A nanobody against tubulin-specific chaperone A

The target was tubulin-specific chaperone A from Eurotiomycetidae: MAPRSQLEIATSAVQRLVKEEASYRREAEQQKERIKKLEAQDASTDENRDYMLKQERLALEETERIFPSLKQKIEESIAKLNGLLVEEGKKGAESNVEHINAAKEAIANARVAEREIA

The starting nanobody, numbered sequentially rather than by an antibody scheme, was: DVQLVESGGGLVQAGGSLRLSCAASGFTVSDRWMYWGRQAPGKGREWVSGITPSFGITYYASSVKGRFTISRDNAKNTLYLQMNNLKPEDTALYYCATLASEDGPGFHRAKYWGQGTQVTVSS

Backbone model:
């Protein structure tokens, strides 16, 4: 199998970054659901409930701290991939259409992920 | 088997600096979410900083942002925490932590912890 091109490598990097973003978003939603469940419990019946609620809120704050840095990394990765797309396009008939299409799809998915970061 | 060993703690005056190390074995530090946490006497565990797997994106608790820097050396399989402008409230047992290889992110999901290294900041 031939070595992967820089275009393929950058496409894969963007795809992995989108997957990581989705994982953080899913974790934040799960944390919010656990917080809602704890908030619905009667605080007078379980002193441990207040401790757990504090810990879950801290965990959510931790999870949400990644998003500004993640958004910046997504923007940088899109810019790098766009640059490689331009260079691939300069090859004319020598360009690889399958790699170009994969890169464009990866960029589209990454822009969706970026917009979902508040 | 996963092991994490912290070192580099000590006694330092307020305003000083320390660099903590976390030697990892049984896994590659760039393959997992890695965290620094700390525990002060009489308090629960507190998240300090994290670094993501592939891209090494770093993030910090508000109490340490701008003063602490998490990093890793993949060749040495070691995680670091550079602590600058230390304050008495940074006094704690510091430990590194990680998840099982396929777990999602989150300090609260950590399954492996080191024994920790003590940092004491005098006023």
């Amino acid at each position: 199998m031939a070595p992967r091109s820089q275009l393929e490598i950058a496409t894969s990097a963007v795809q992995r970054l989108v997957k990581e973003e989705a994982s953080y978003r899913r974790e934040a939603e799960q944390q919010k659901e656990r917080i809602k469940k704890l908030e619905a419990q009667d605080a007078s019946t379980d002193e441990n409930r207040d401790y757990m609620l504090k810990q879950e809120r801290l965990a959510l704050e931790e999870t949400e701290r990644i998003f500004p840095s993640l958004k910046q990394k997504i923007e940088e990765s899109i810019a790098k991939l766009n640059g490689l797309l331009v260079e691939e396009g300069k090859k004319g008939a020598e360009s690889n259409v399958e790699h170009i299409n994969a890169a464009k799809e990866a960029i589209a998915n990454a822009r969706v992920a970026e917009r979902e970061i508040a | 088997d996963v092991q994490l060993v912290e070192s580099g703690g000590g006694l330092v005056q307020a305003g000083g600096s320390l660099r903590l190390s976390c030697a990892a074995s049984g896994f590659t530090v760039s393959d997992r979410w890695m965290y620094w946490g700390r525990q002060a006497p009489g308090k629960g565990r507190e998240w300090v900083s994290g670094i993501t797997p592939s891209f090494g994106i770093t993030y910090y608790a508000s109490s340490v942002k701008g003063r602490f820097t998490i990093s890793r050396d993949n060749a040495k399989n070691t995680l670091y925490l550079q602590m600058n402008n230390l304050k008495p409230e940074d006094t704690a047992l510091y430990y590194c932590a990680t998840l099982a290889s396929e777990d999602g992110p989150g300090f609260h999901r950590a399954k492996y912890w080191g024994q920790g290294t003590q940092v004491t900041v005098s006023s």

All the structures and changes in binding described here were predicted, not measured.

The first step was Thr52Ser in the binder's CDR2, where the threonine rested against the target's Tyr24. Introducing this swap sharply lowered the predicted affinity. The variant could not be placed reliably on the target, so there were no new contacts to read. Serine keeps the hydroxyl but lacks the methyl, which suggested that the methyl mattered for packing or for the shape of the loop.

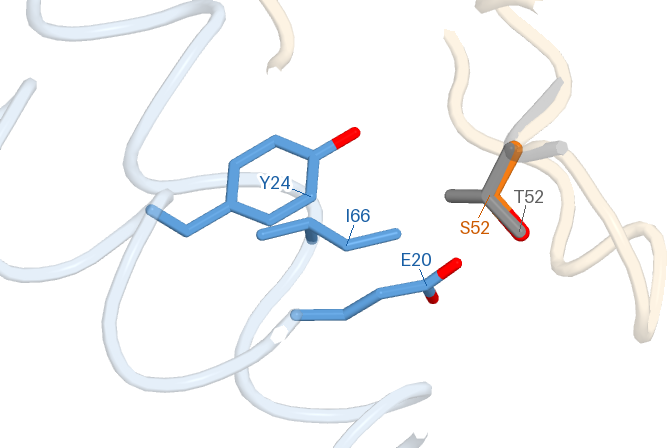
Thr52Ser overlaid on the earlier pose, with the old side chain in gray, the new one in orange, and target residues Glu20, Tyr24 and Ile66 in blue. Dashes in these pictures mark polar contacts in a single prediction; only those that persist from model to model count as bonds in the text.

Next came Pro53Gln, at a CDR2 proline that only grazed the target's Glu20. The variant's predicted affinity was lower than that of the working design, still the starting sequence. The glutamine brushed the target's Arg16 and Glu20, and the backbone of binder Gly104 gained a hydrogen bond to target Ser23. Those additions perhaps failed to repay the loss of proline's rigidity.

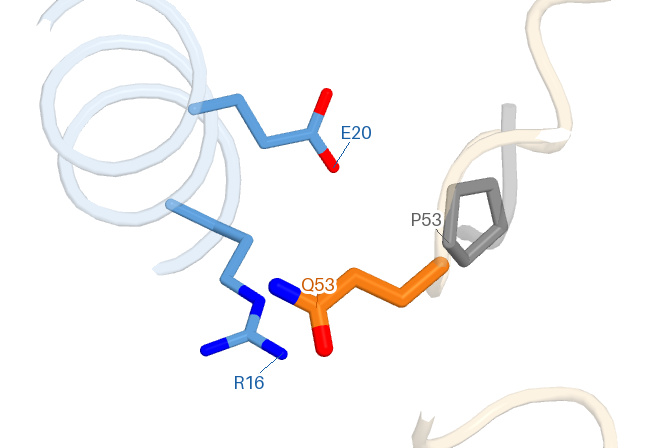
Pro53Gln beside target residues Arg16 and Glu20.

Ser54Glu changed the next CDR2 residue, which lightly touched the target's Arg16 and Glu20. With this swap, the complex was predicted to be more stable. The glutamate lay against Arg16 and formed a salt bridge with it, so its extra reach and negative charge probably turned a glancing contact into a useful one. Glu54 was carried into the working design.

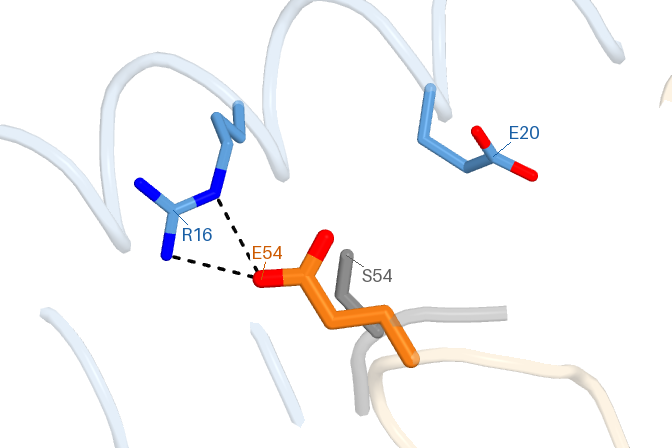
Ser54Glu with target residues Arg16 and Glu20.

In CDR3, Pro105Ile replaced a proline that sat against the target's Tyr24. The computed effect on binding was about neutral, and the proline stayed. Isoleucine kept the Tyr24 contact and reached target Glu27, but binder Tyr59 lost its hydrogen bond to target Glu62. The gain and the loss may have roughly cancelled.

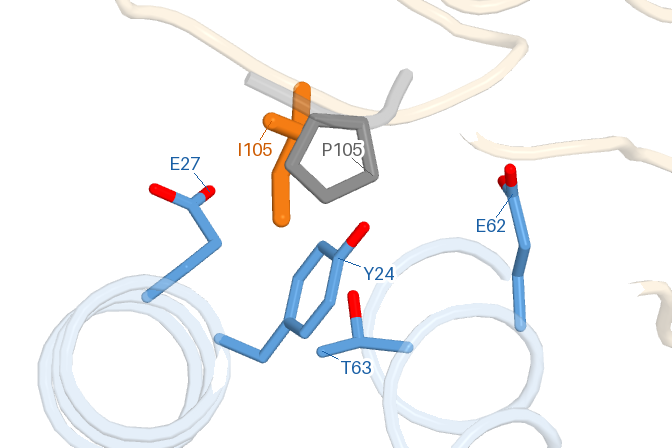
Pro105Ile among target residues Tyr24, Glu27, Glu62 and Thr63.

The following step, Gly106Val, altered a CDR3 glycine in marginal contact with the target's Glu62. The modelling gave reason to expect much weaker binding, and it yielded no dependable arrangement of the complex. There may have been no room for a branched side chain, or the loop may have needed a backbone conformation that glycine adopts more easily.

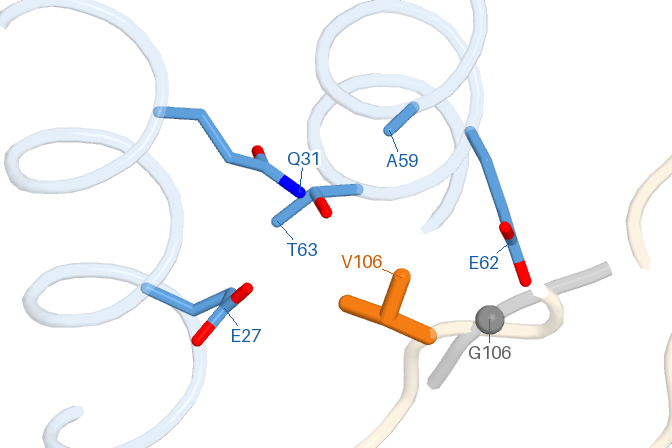
Gly106Val with nearby target residues, including Ala59, Glu62 and Thr63.

Tyr59Lys replaced a CDR2 tyrosine that lay across the target's Glu62, Arg65 and Ile66 and hydrogen-bonded to Glu62. In this variant, the interaction was predicted to be strongly disfavoured, and its geometry was left uncertain. Although lysine could in principle pair with Glu62, it would probably cover this patch poorly compared with the ring, while bringing positive charge near Arg65.

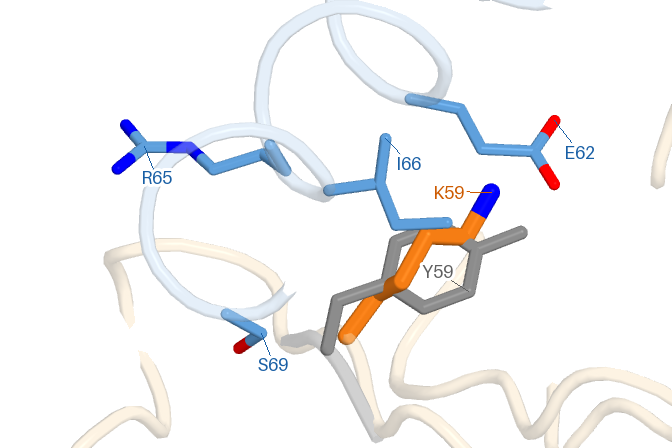
Tyr59Lys superimposed on the earlier pose, with target residues Glu62, Arg65, Ile66 and Ser69.

Phe107Lys changed a CDR3 residue whose backbone made a hydrogen bond to the target's Glu62. Putting lysine here greatly reduced the modelled affinity, and no convincing bound structure emerged. A backbone bond does not require a particular side chain, so that contact alone did not explain the loss. The ring may have helped hold the loop in position.

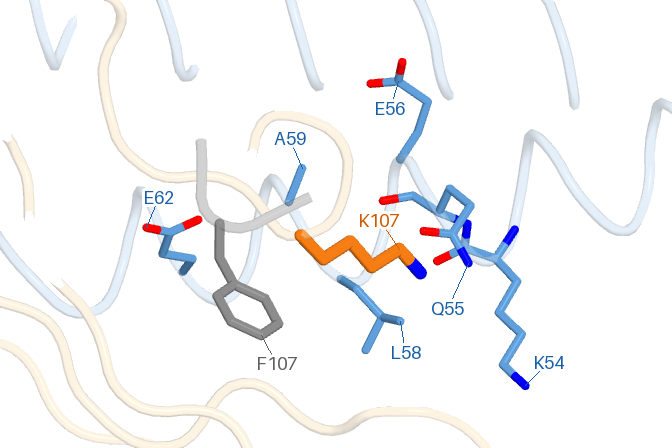
Phe107Lys laid onto the earlier pose, near target residues including Gln55, Leu58, Ala59 and Glu62.

Pro105Phe returned to the CDR3 proline resting on the target's Tyr24. Predicted affinity was higher for this variant than for the working design, and the swap was kept. Phenylalanine packed against the target's Tyr24 and Glu27, while binder Phe55 picked up a contact with target Glu20. Isoleucine had reached the same two residues without benefit, so the difference may have come from a flat aromatic face suiting Tyr24, or from the adjustment around Phe55.

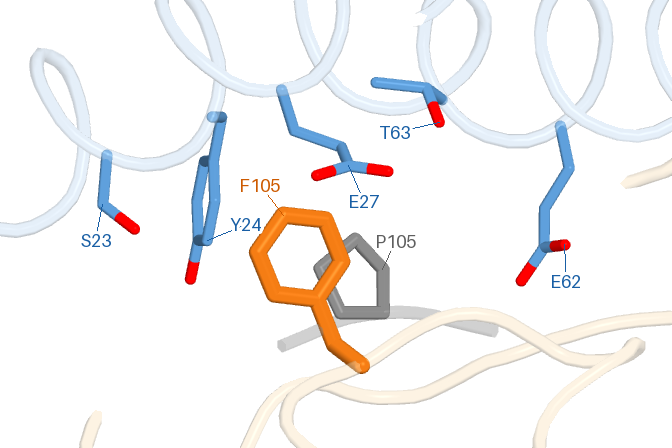
Pro105Phe with target residues including Ser23, Tyr24 and Glu27.

With Glu54 and Phe105 in place, Ile57Gln replaced a CDR2 isoleucine nestled against the target's Ser69, Leu70 and Lys73. The resulting complex was predicted to be far less stable, with no trustworthy placement of the binder. Leu70 and the hydrocarbon stem of Lys73 offer a greasy surface, where a polar amide would probably shed water without finding good partners.

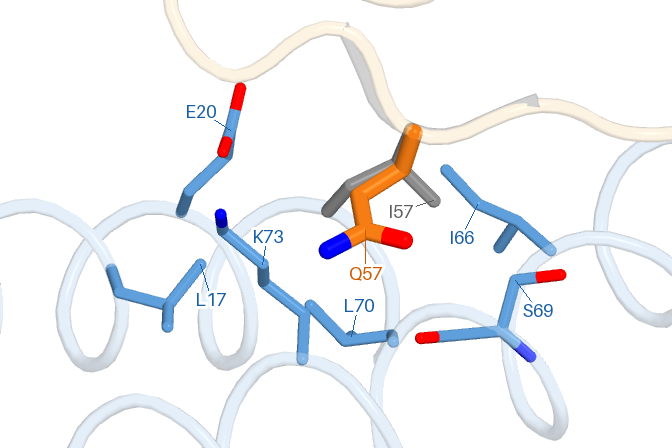
Ile57Gln overlaid on the earlier pose, with target residues including Ile66, Ser69, Leu70 and Lys73.

Tyr59Arg came next, at a point when the binder's tyrosine still packed against the target's Glu62, Arg65 and Ile66 but no longer made its hydrogen bond. The predicted effect on binding was strongly negative, and the new contacts could not be assigned with confidence. As with lysine, a flexible cation seemed a poor substitute, which pointed to the fit of the ring more than to its hydrogen bond.

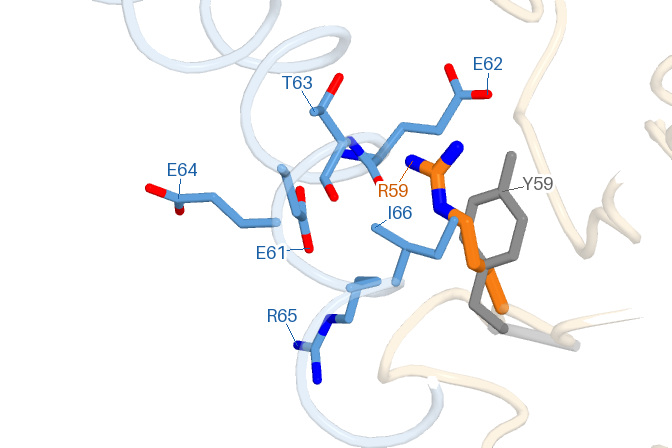
Tyr59Arg set on the earlier pose, alongside target residues Glu61 through Ile66.

Thr52Ser was then tried in the updated working design, where the threonine leaned on the target's Ile66. Binding was again expected to be much weaker, and again the binder had no well-defined position. Since the outcome held although the packing partner had changed, threonine's branched shape may have been supporting CDR2 itself as well as touching the target.

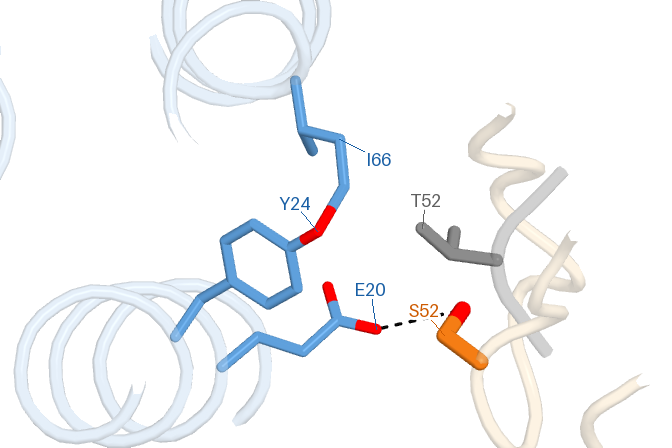
Thr52Ser with target residues Glu20, Tyr24 and Ile66.

His108Arg swapped a CDR3 histidine that lay against the target's Ala59. With arginine there, the interaction was predicted to be favoured, and Arg108 joined the working design. The contacts offered little explanation: the arginine only skimmed the target's Gln55 and Ala59, and binder Glu54 now sat near the like charge of target Glu20. A longer-range attraction to the site's several glutamates was possible, but no new salt bridge appeared.

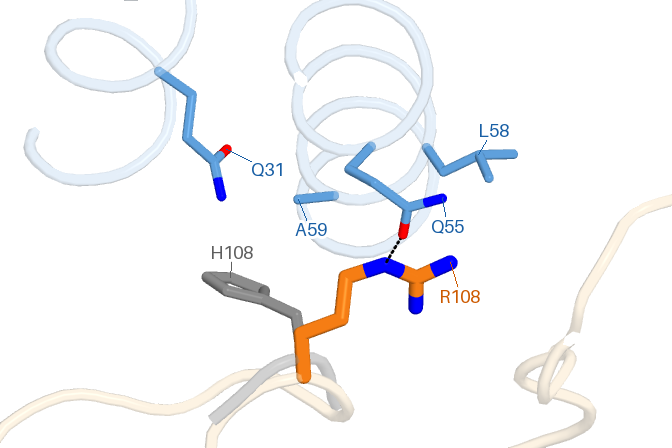
His108Arg near target residues Gln31, Gln55, Leu58 and Ala59.

Phe55Val changed the CDR2 phenylalanine that contacted the target's Ala13, Arg16, Leu17, Glu20 and Lys73. Introducing valine cut the predicted affinity severely. Of those partners, only Leu17 remained, presumably because valine was too short to span the patch. Binder Glu54 was no longer close to target Glu20, but any relief from repulsion was apparently outweighed by the lost packing.

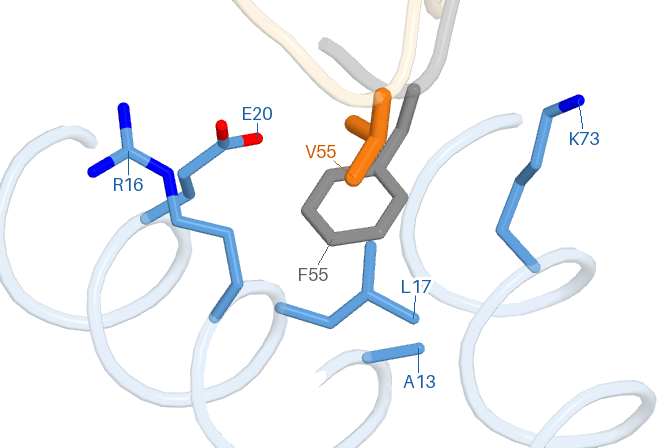
Phe55Val among target residues Ala13, Arg16, Leu17, Glu20 and Lys73.

In CDR1, Trp33Glu replaced a tryptophan lying against the target's Tyr24. This variant's computed affinity was far below that of the working design. The glutamate hydrogen-bonded to Tyr24, binder Thr52 gained contact with the same tyrosine, and the close approach of binder Glu54 to target Glu20 disappeared. Those changes probably could not replace the broad indole surface, especially if a carboxylate had to be partly buried.

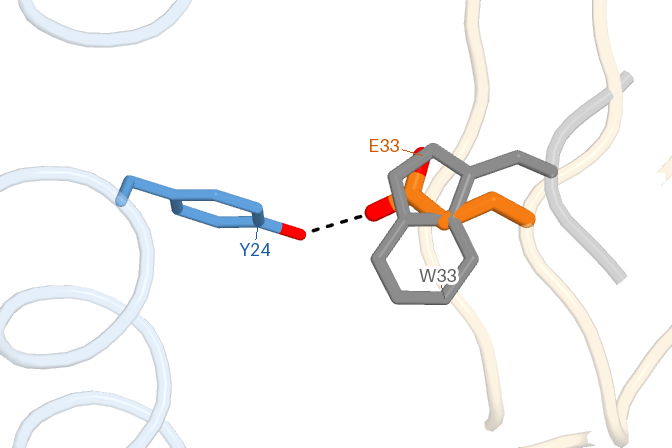
Trp33Glu beside target residue Tyr24.

Tyr59Leu revisited the CDR2 tyrosine, which now rested on the target's Arg65 and Ile66. Once the binder acquired leucine, the modelled complex was much less stable. Leucine touched both residues, but two backbone hydrogen bonds were lost, from binder Thr58 to target Ser69 and from binder Phe107 to target Glu62. The tyrosine may therefore have set the spacing that let both loops meet the target.

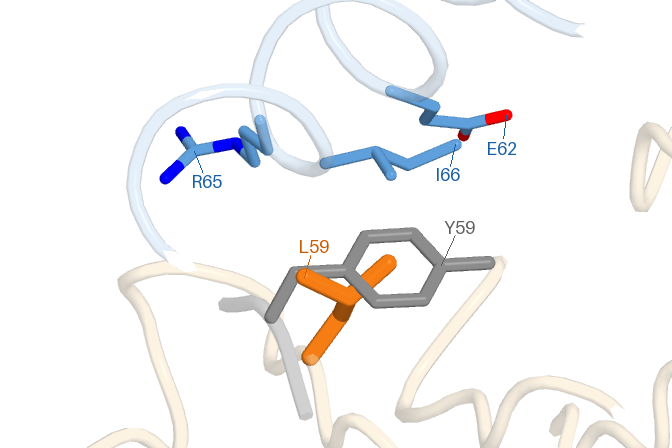
Tyr59Leu with target residues Glu62, Arg65 and Ile66.

Tyr59Trp put a larger aromatic in place of the same tyrosine, over the target's Arg65 and Ile66. Its effect on predicted binding was strongly negative. Tryptophan retained both contacts, reached target Tyr24 and hydrogen-bonded to the backbone of target Glu62, yet the bond from binder Thr58 to target Ser69 was lost. Taken with lysine, arginine and leucine, this suggested that the site needed tyrosine's particular size and shape.

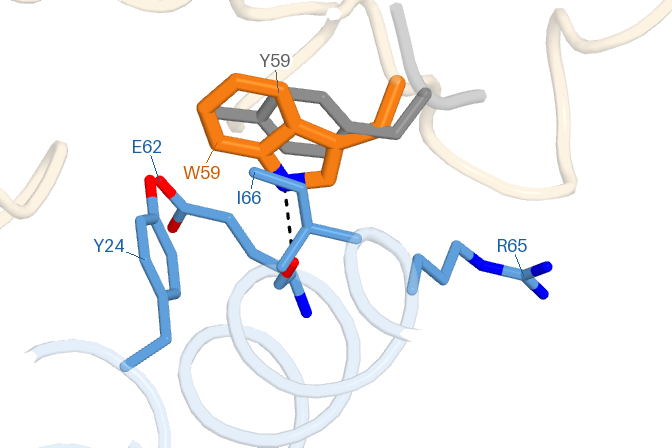
Tyr59Trp with target residues Tyr24, Glu62, Arg65 and Ile66.

The best design overall carried Ser54Glu, Pro105Phe and His108Arg. It was predicted to bind far better than the starting nanobody, and its interface was modelled with confidence.

Its sequence was: DVQLVESGGGLVQAGGSLRLSCAASGFTVSDRWMYWGRQAPGKGREWVSGITPEFGITYYASSVKGRFTISRDNAKNTLYLQMNNLKPEDTALYYCATLASEDGFGFRRAKYWGQGTQVTVSS

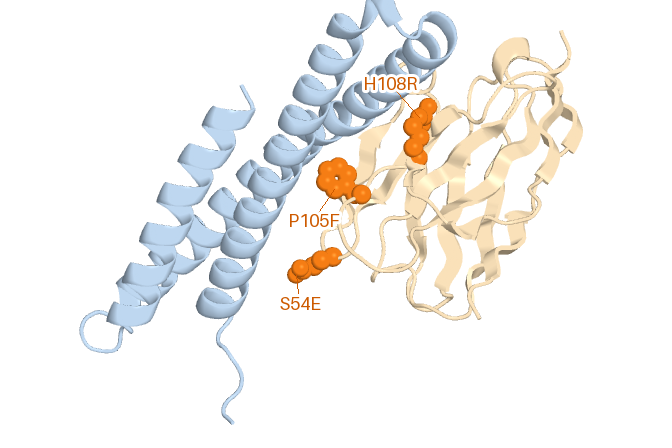
The whole final complex, with the target in pale blue, the binder in pale orange, and the side chains changed by Ser54Glu, Pro105Phe and His108Arg as orange spheres.

Against this helical surface, the predictions favoured a binder built around closely fitted aromatic and nonpolar side chains. CDR2 carried much of the interface, with a large ring at Phe55 beside the target's Leu17, a nonpolar Ile57 against the target's Leu70, and Tyr59 over the target's Arg65 and Ile66. The binder's Trp33 and Phe105 supplied aromatic surfaces for target Tyr24, while Thr52, Gly106 and Phe107 were worth keeping, possibly for loop shape. Framework Trp47 and the salt bridge from binder Arg109 to target Glu27 also persisted, though neither was tested.

Charge was favoured at particular binder positions: glutamate at 54, facing the target's Arg16, and arginine at 108, for less certain reasons. The predictions argued against putting charged or polar residues in place of the main packing side chains, trimming the binder's Thr52 or Phe55, replacing its Pro53 or Tyr59, or adding bulk at its Gly106. They also gave no reason to prize an extra hydrogen bond when it came at the expense of an existing fit.